# Editing an antibody Fv against Pdzd8

The target is PDZ domain-containing protein 8 (Pdzd8) from Drosophila melanogaster: HQESLRRASALVSLNFVMQFLFHEFKNSNRVRKWFYRKLSIELDELISKTTTGKLLDKLTIKELELGDQFPDVKSLSVHNVELDKDEQRIENLDLLLDINYVGNFTTSIDADMVLGKKGSITLRVKQLSGMARLQFTRKPYTHWSISFLGDPELILDIESKYQGRQMQSNITNLISNQIRKAVRRKHTLPNYKLRYKP

The starting Fv, numbered sequentially along each of its heavy (HC) and light (LC) chains, is: VH: QVQLVQSGAEVKKPGASVKVSCKASGGTFSNYAIHWVRQAPGQGLEWIGYIIPLFGITGYNQKFKNRVTMTRDTSTSTAYMELSRLRSEDTAVYYCARGSYSDSGYEYFDYWGQGTTLTVSS VL: DIQMTQSPSSLSASVGDRVTITCKASQSVSYSGDSYMNWYQQKPGKAPKLLIYAASSLQSGVPSRFSGSGSGTDFTLTISPVQAEDFATYYCQQSYSDPYTFGAGTKLELK

A model of the two together, with the target as the first chain:
């Protein structure tokens, strides 16, 4: 009984610290530029490298808001730690995180389409939850990565327009499914690819 | 060097189950998906599914979903595939393969087990 | 499910020839400029061996006479010049969406 209360207190403290740090950094230029850059790269790839992109002249990010909460960590465990033979440096660190995000990350994108047509999409992340792996490794080079272990639960609030008119729900659902597919392809094992150098 | 060693050949009757093992050595077991692929005599390759040993996350080809179970034992670096309600059509060589990834997330099977021959006959 | 159509199903070649094997997917296996197409070689009684990943990237230890190209739905494996050890069956495989699927194979035989 006291052991479960102690574990619950530790998680509450962790989440409080992470929410505090999020509040301190969410409007920093470095953090906002990082998200803007990542989204811009995905939009440029959509235009240049997909069939849907052939219908698009330009995509413009009109809104990028990180939301009002950091993901809540419901559990955290150290799965694996490997040390350098002689130096006691960490060579590999695997963390398992059960996360739940309800912070309303929001982005709005305007599309200039072929033949002078206009579209827009506003996307809000209502829920993103699942078991994630956070790995630090020094091989082949020093980096860390994050990925979901299976398809995460992802609930999106999407508003889309074509020529100023609200798009039909089936088209909005297709956009939602494309977003889910991108998350699975780029951020879920076995297909994860997000890397970050410290 | 990474090496995958599979269990030996099996002969089963229709309706039975088979459990094939795949032991990994010479590398990190937990970080790589282990895929299972089969090949019927004189036929091509058919993907069955995968397991990610780190937490036992699986994904199955819908064709096998109700008949296949994949498990692992991280302490022995061994993955398992169990196929139930066997039919004569399940006669094949069953391979395990390690799923590796590029930085861009391209999954490919860079190491394969030697194969386990399953014969299902009445 | 994405169907992978390989052609030809078999071909004969002499050592020194240039050989081209094609693979057509029933829908695009490319996303954001990345192509999720792999090529494997299989000799009788042996497990498949990876040759090419990401449509055109040569696996470590594979001779440079093997090359891959293509995007979207159309992909090609080229062997030039064919060597005696290259007589085998070749499979394409998409890793774009579940279930992962293979082509039916192309058997390369000594003429």
């Amino acid at each position: 009984h006291q052991e479960s209360l102690r574990r619950a207190s530790a998680l509450v403290s962790l989440n409080f610290v992470m929410q505090f740090l999020f509040h301190e950094f969410k409007n920093s230029n470095r953090v906002r530029k990082w998200f803007y850059r990542k989204l811009s790269i995905e939009l440029d790839e959509l235009i240049s490298k997909t069939t849907t992109g052939k219908l698009l002249d330009k995509l413009t990010i009109k809104e990028l808001e990180l939301g009002d909460q950091f993901p809540d960590v419901k559990s955290l465990s150290v799965h694996n730690v490997e040390l350098d033979k002689d130096e006691q440096r960490i060579e590999n660190l695997d963390l398992l995180l059960d996360i739940n995000y309800v912070g309303n990350f929001t982005t709005s994108i305007d599309a200039d389409m072929v033949l002078g047509k206009k579209g827009s999409i506003t996307l809000r992340v209502k829920q993103l939850s699942g078991m994630a792996r956070l790995q630090f490794t020094r091989k082949p080079y020093t980096h860390w990565s994050i990925s979901f272990l299976g398809d995460p639960e992802l609930i999106l609030d999407i508003e889309s327009k074509y020529q100023g008119r609200q798009m039909q729900s089936n088209i909005t659902n297709l956009i939602s499914n494309q977003i889910r597919k991108a998350v699975r392809r780029k951020h879920t094992l076995p297909n994860y690819k997000l890397r970050y150098k410290p | 060097q990474v090496q995958l060693v599979q269990s030996g050949a099996e002969v089963k009757k229709p309706g039975a189950s088979v459990k094939v093992s795949c032991k990994a050595s010479g590398g990190t077991f937990s970080n790589y998906a282990i895929h299972w692929v089969r090949q019927a005599p004189g036929q091509g390759l058919e993907w069955i599914g995968y397991i990610i040993p780190l937490f036992g996350i699986t994904g199955y080809n819908q064709k096998f979903k109700n008949r296949v179970t994949m498990t692992r034992d991280t302490s022995t670096s061994t993955a398992y595939m169990e196929l139930s309600r066997l039919r004569s059509e399940d006669t094949a060589v069953y391979y395990c393969a390690r799923g590796s990834y590029s930085d861009s997330g391209y999954e490919y099977f860079d190491y394969w087990g030697q194969g386990t021959t399953l014969t299902v006959s009445s | 499910d994405i169907q992978m159509t390989q052609s030809p199903s078999s071909l004969s070649a002499s050592v020194g020839d240039r050989v081209t094997i094609t693979c057509k997917a029933s829908q695009s296996v490319s996303y954001s400029g990345d192509s999720y197409m792999n090529w494997y070689q299989q000799k009788p009684g042996k497990a498949p061996k990876l040759l090419i990943y990401a449509a055109s990237s040569l696996q470590s230890g594979v001779p440079s006479r093997f090359s891959g190209s293509g995007s979207g739905t159309d992909f090609t494996l080229t062997i030039s010049p064919v060597q005696a050890e290259d007589f085998a069956t070749y499979y394409c495989q998409q890793s774009y969406s579940d279930p992962y699927t293979f082509g039916a194979g192309t058997k390369l035989e000594l003429k």

Every structure and binding outcome described here is computed rather than measured.

Step 1. The mutant carries HC L to M at position 54, S to T at 102 and D to S at 103; predicted target binding remains as poor as before. Neither it nor the starting design settles into a reliable pose, so there are no contacts to compare. The starting design remains the current lead.

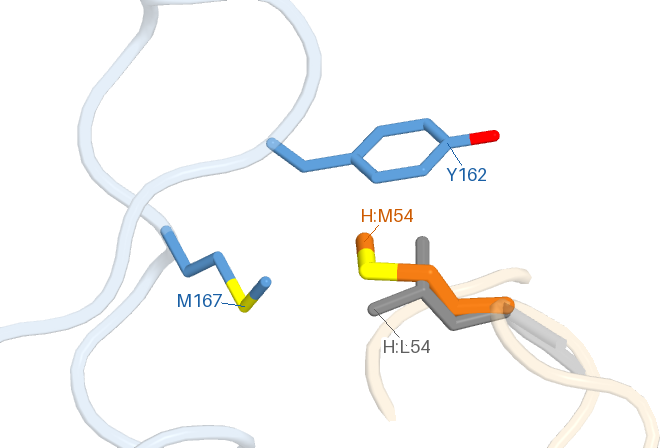
HC L to M at position 54 near target Y162 and M167, with the old binder overlaid on the new pose, the old side chain gray, the new one orange and target residues blue. Each close-up shows one of several predicted models, with close polar atoms joined by dashes; a bond that most other predictions lack is treated as absent in the text.

Step 2. Following HC S to T at position 102, HC D to S at 103 and LC S to K at 32, the binder is predicted to bind just as poorly. Removing a negative charge from CDR-H3 and adding a positive one to CDR-L1 still yields no dependable placement. The edits are dropped.

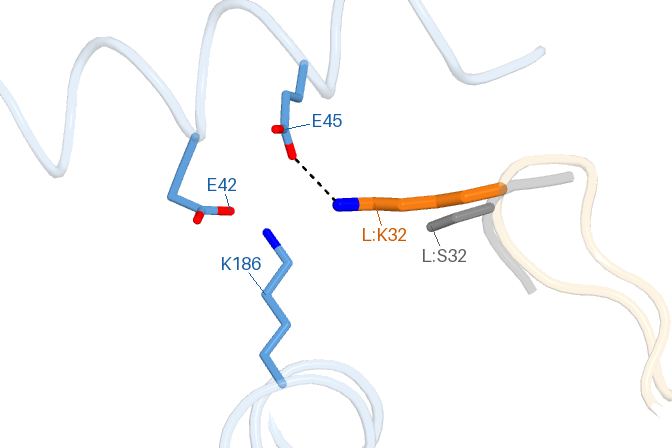
LC S to K at position 32 with target E42, E45 and K186, the old binder overlaid on the new pose.

Step 3. If the binder undergoes HC S to D at position 102, HC D to S at 103, LC Y to F at 31 and LC S to D at 97, its complex is predicted to form far more readily. A defined pose appears. LC F31 nestles among target P152, L154, R180, V183 and R184, with a backbone hydrogen bond to target D151. LC D97 forms a salt bridge with target R185. HC D102 makes a backbone hydrogen bond to target N173, which HC S103 only grazes.

Phenylalanine, lacking tyrosine's hydroxyl, plausibly suits a site lined by nonpolar residues and arginine stems, while aspartate complements the target's basic helix. This step cannot apportion the credit, and all four edits enter the current lead.

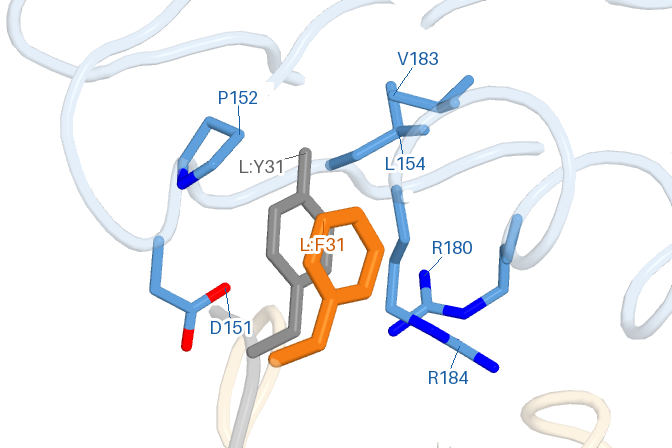
LC Y to F at position 31 with target D151, P152, L154, R180, V183 and R184, the old binder overlaid on the new pose.

Step 4. The mutant carries HC L to I at position 54; predicted binding is essentially preserved. Both side chains rest against target Y162 and I171, suggesting that this hydrophobic patch accepts either branching pattern. The current lead keeps leucine.

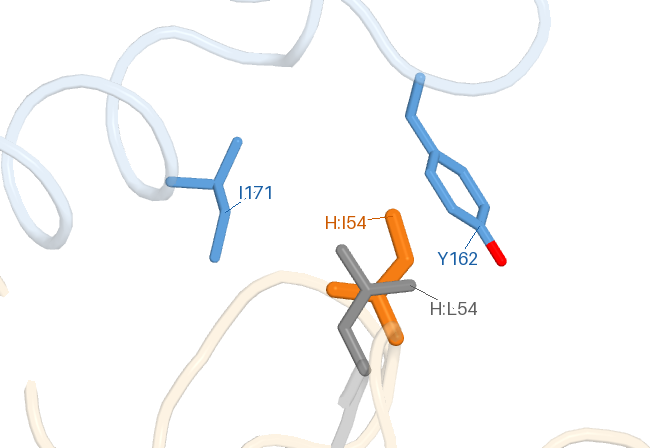
HC L to I at position 54 with target Y162 and I171.

Step 5. Following HC Y to N at position 32, the binder is predicted to bind far more weakly. The tyrosine lies against target N170, whereas the asparagine variant cannot be placed reliably. A small amide probably cannot replace the ring's broad surface, either against the target or in supporting CDR-H1. Tyrosine stays.

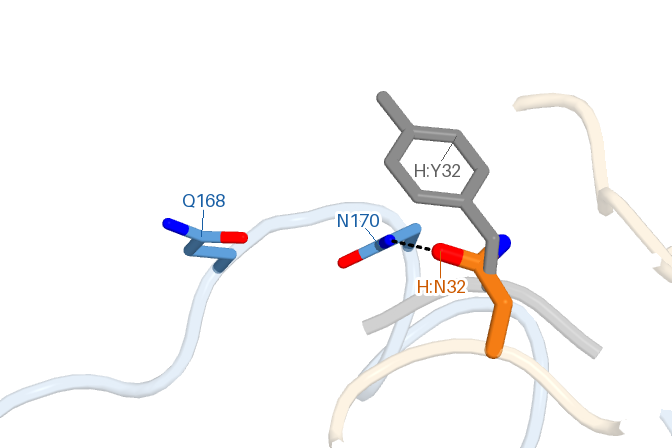
HC Y to N at position 32 with target Q168 and N170.

Step 6. If the binder undergoes HC D to T at position 102, its complex is expected to form about as readily. The backbone hydrogen bond to target N173 survives, so the negative charge appears dispensable. Elsewhere, hydrogen bonds appear from HC Y50 to target T51 and from HC S104 and LC S32 to target R180. Meanwhile, HC Y101 loses its backbone bond to target N173, and LC D98 its salt bridge with target R185. These shifts may offset one another. The current lead keeps aspartate.

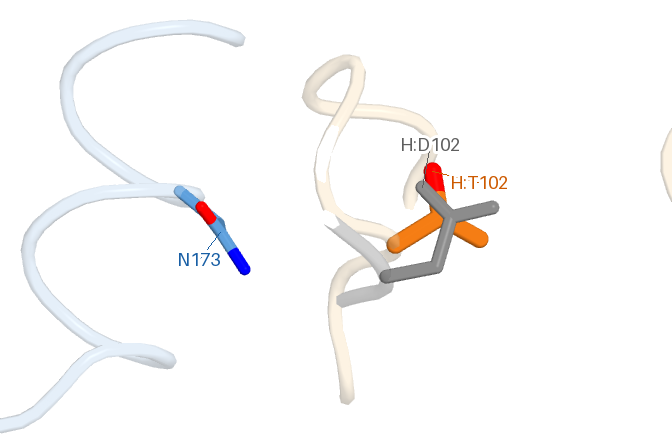
HC D to T at position 102 with target N173.

Step 7. The mutant carries HC D to T at position 102, LC F to Y at 31 and LC D to S at 97; predicted binding is greatly diminished. No reliable pose remains, so the snug fit of LC F31 and the salt bridge from LC D97 to target R185 are no longer seen. Because the HC edit is tolerated alone in step 6, the LC reversions are the likely cause, though either or both could be responsible. The current lead is unchanged.

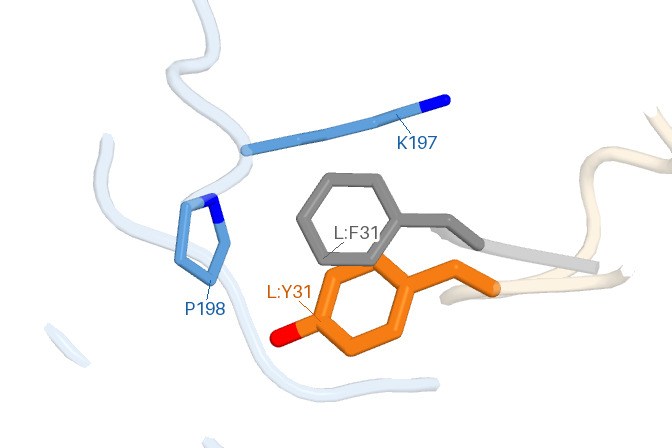
LC F to Y at position 31 with target K197 and P198, the old binder overlaid on the new pose.

Step 8. Following HC A to V at position 33, HC Y to R at 50 and LC S to R at 30, the binder is predicted to bind more strongly. HC V33 presses against target L174, which alanine scarcely reaches. LC R30 turns serine's glancing contact with target D151 into close contact and a salt bridge. HC R50 looks less comfortable: where tyrosine brushes target Q178, arginine puts a positive charge near target K181. LC Y36 also loses a hydrogen bond to target R184. The fuller packing and new charge pair may outweigh these costs, but no edit is tested alone. All three join the current lead.

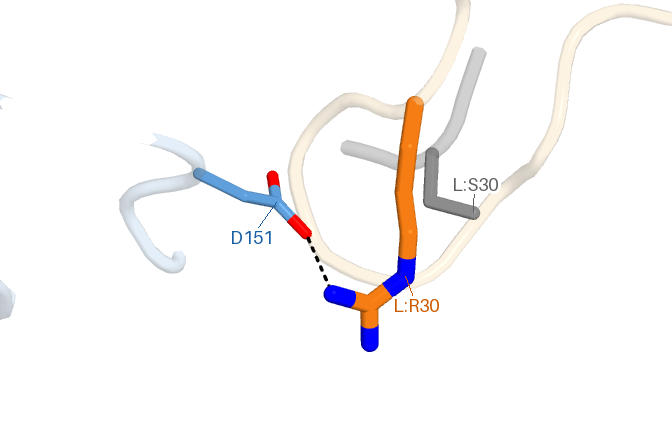
LC S to R at position 30 with target D151.

Step 9. If the binder undergoes HC N to S at position 31, F to W at 55 and I to F at 57, its complex is predicted to form about as readily. HC S31 hydrogen-bonds to target Q168, where asparagine simply leans on it, and keeps the backbone bond to target N170. HC F55 meets target Y162 and M167; tryptophan meets target M113, M167, I171 and I175. HC F57 adds target L56 to isoleucine's contacts with target T52 and L55. Hydrogen bonds also shift elsewhere, but the wider contact brings no clear benefit, and the edits are set aside.

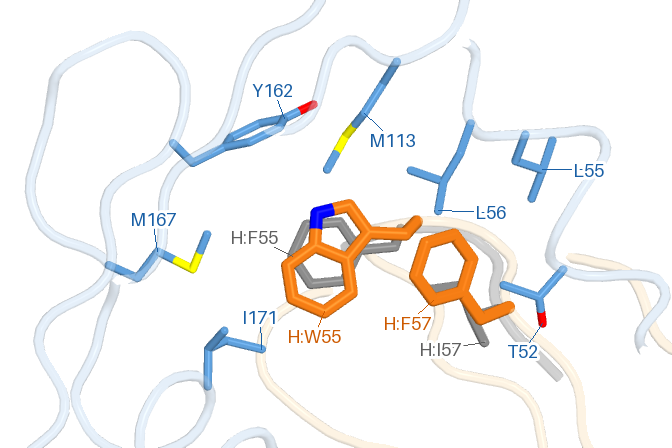
HC F to W at position 55 and I to F at 57 with target T52, L55, L56, M113, Y162, M167 and I171.

Step 10. The mutant carries HC N to S at position 31, F to W at 55 and I to V at 57; modelled binding is roughly preserved. HC S31 behaves as before. The smaller HC V57 holds target L55 but loses target T52, while HC W55 now touches target L55, M167 and I171. This nonpolar surface seems to accommodate several combinations of shapes. The current lead stands.

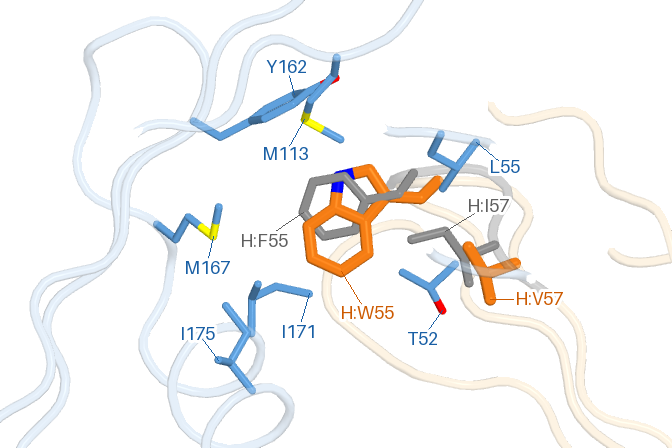
HC F to W at position 55 and I to V at 57 with target T52, L55, M113, Y162, M167, I171 and I175.

Step 11. Following HC N to S at position 31, F to W at 55 and D to T at 102, the binder is expected to bind about as strongly as before. HC S31 and T102 retain the backbone bonds to target N170 and N173, respectively. HC W55 keeps target Y162 and M167 and adds target M113 and I171. As in step 6, hydrogen bonds to target R180 appear while HC Y101 loses its bond to target N173. Again the larger ring offers no evident advantage, and nothing is carried forward.

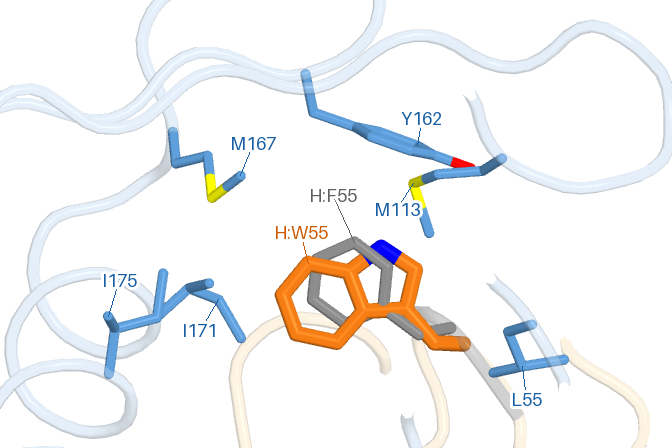
HC F to W at position 55 with target L55, M113, Y162, M167, I171 and I175.

Step 12. If the binder undergoes HC I to F at position 57 and LC S to N at 57, its complex is predicted to form slightly more readily. HC F57 keeps target T52 and L55 and extends to target L56, whereas neither residue at LC 57 makes lasting contact. The ring's reach is a plausible explanation, but an uncertain one, since the same edit in different company gives no gain in step 9. Both edits enter the current lead.

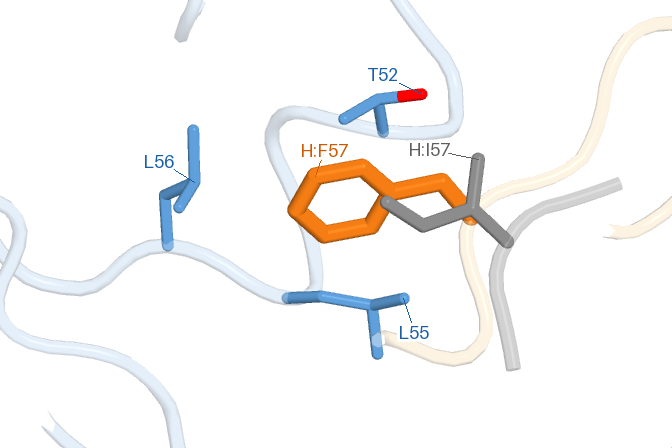
HC I to F at position 57 with target T52, L55 and L56.

Step 13. The mutant carries HC G to L at position 56, LC S to K at 32 and LC D to E at 98; predicted binding is sharply diminished. In the current lead, HC G56 skims target L55, and LC D98 forms salt bridges with target K181 and R185. LC S32 sits against target E153 and hydrogen-bonds with target D151, P152 and L154. The mutant has no trustworthy pose. Lysine may disrupt that close network, leucine may strain or crowd CDR-H2, and glutamate may misplace the charge; these possibilities cannot be separated. All three edits are discarded.

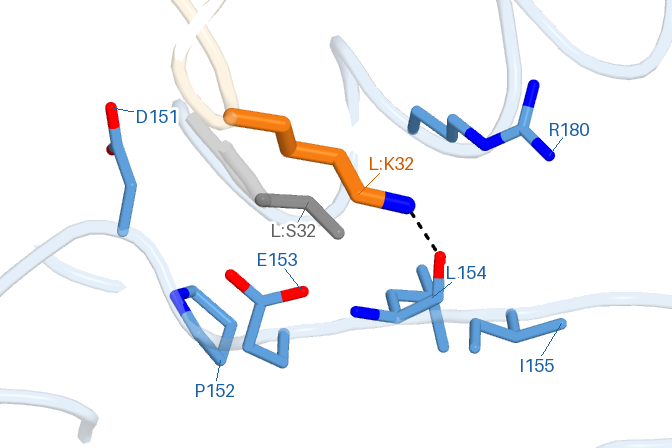
LC S to K at position 32 with target D151, P152, E153, L154, I155 and R180.

Step 14. Following HC N to T at position 31, the binder is predicted to bind more weakly. Locally the edit looks helpful: threonine keeps the backbone bond to target N170, hydrogen-bonds to target Q168 and reaches target I171. However, HC V33 loses target L174, and HC L54 and F55 lose target Y162, while CDR-H2 gains contacts with target T50 and T52. The branched side chain may shift the heavy chain away from better hydrophobic packing. Asparagine stays.

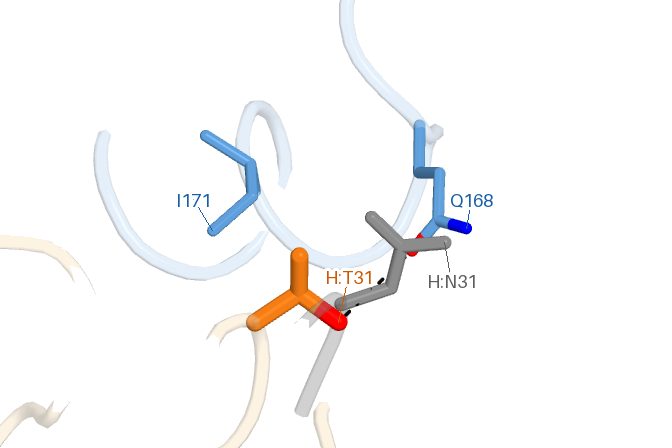
HC N to T at position 31 with target Q168 and I171.

The best design overall is the lead from step 12, which combines the edits of steps 3, 8 and 12 and is predicted to bind far better than the start: VH: QVQLVQSGAEVKKPGASVKVSCKASGGTFSNYVIHWVRQAPGQGLEWIGRIIPLFGFTGYNQKFKNRVTMTRDTSTSTAYMELSRLRSEDTAVYYCARGSYDSSGYEYFDYWGQGTTLTVSS VL: DIQMTQSPSSLSASVGDRVTITCKASQSVRFSGDSYMNWYQQKPGKAPKLLIYAASNLQSGVPSRFSGSGSGTDFTLTISPVQAEDFATYYCQQSYDDPYTFGAGTKLELK

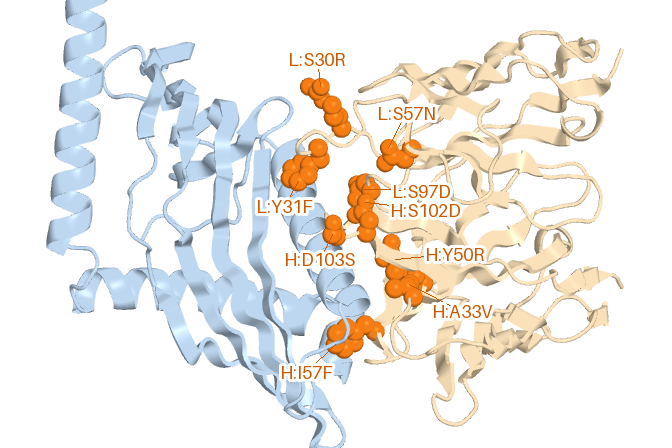
The final complex, with the target pale blue, the binder pale orange and side chains that differ from the start as orange spheres.

On the light chain, the predictions favor phenylalanine at LC 31, between the target's P152–L154 stretch and its R180–R184 helical segment, together with aspartates at LC 97 and 98 facing the basic patch of target K181 and R185. The favored design also pairs LC R30 with target D151 and keeps a small, hydrogen-bonding serine at LC 32.

On the heavy chain, they favor tyrosine at HC 32 against target N170 and hydrophobic side chains nearby: HC V33 on target L174, HC L54 and F55 around target Y162 and I171, and HC F57 on target T52, L55 and L56. HC 54, 55 and 57 tolerate some change of shape. CDR-H3 holds target N170, N173 and N177 through backbone bonds and the packing of HC Y101, with either aspartate or threonine serving at HC 102.

The predictions disfavor asparagine at HC 32, threonine at HC 31, reverting LC 31 and 97 together, and the combination of larger residues at HC 56, LC 32 and LC 98.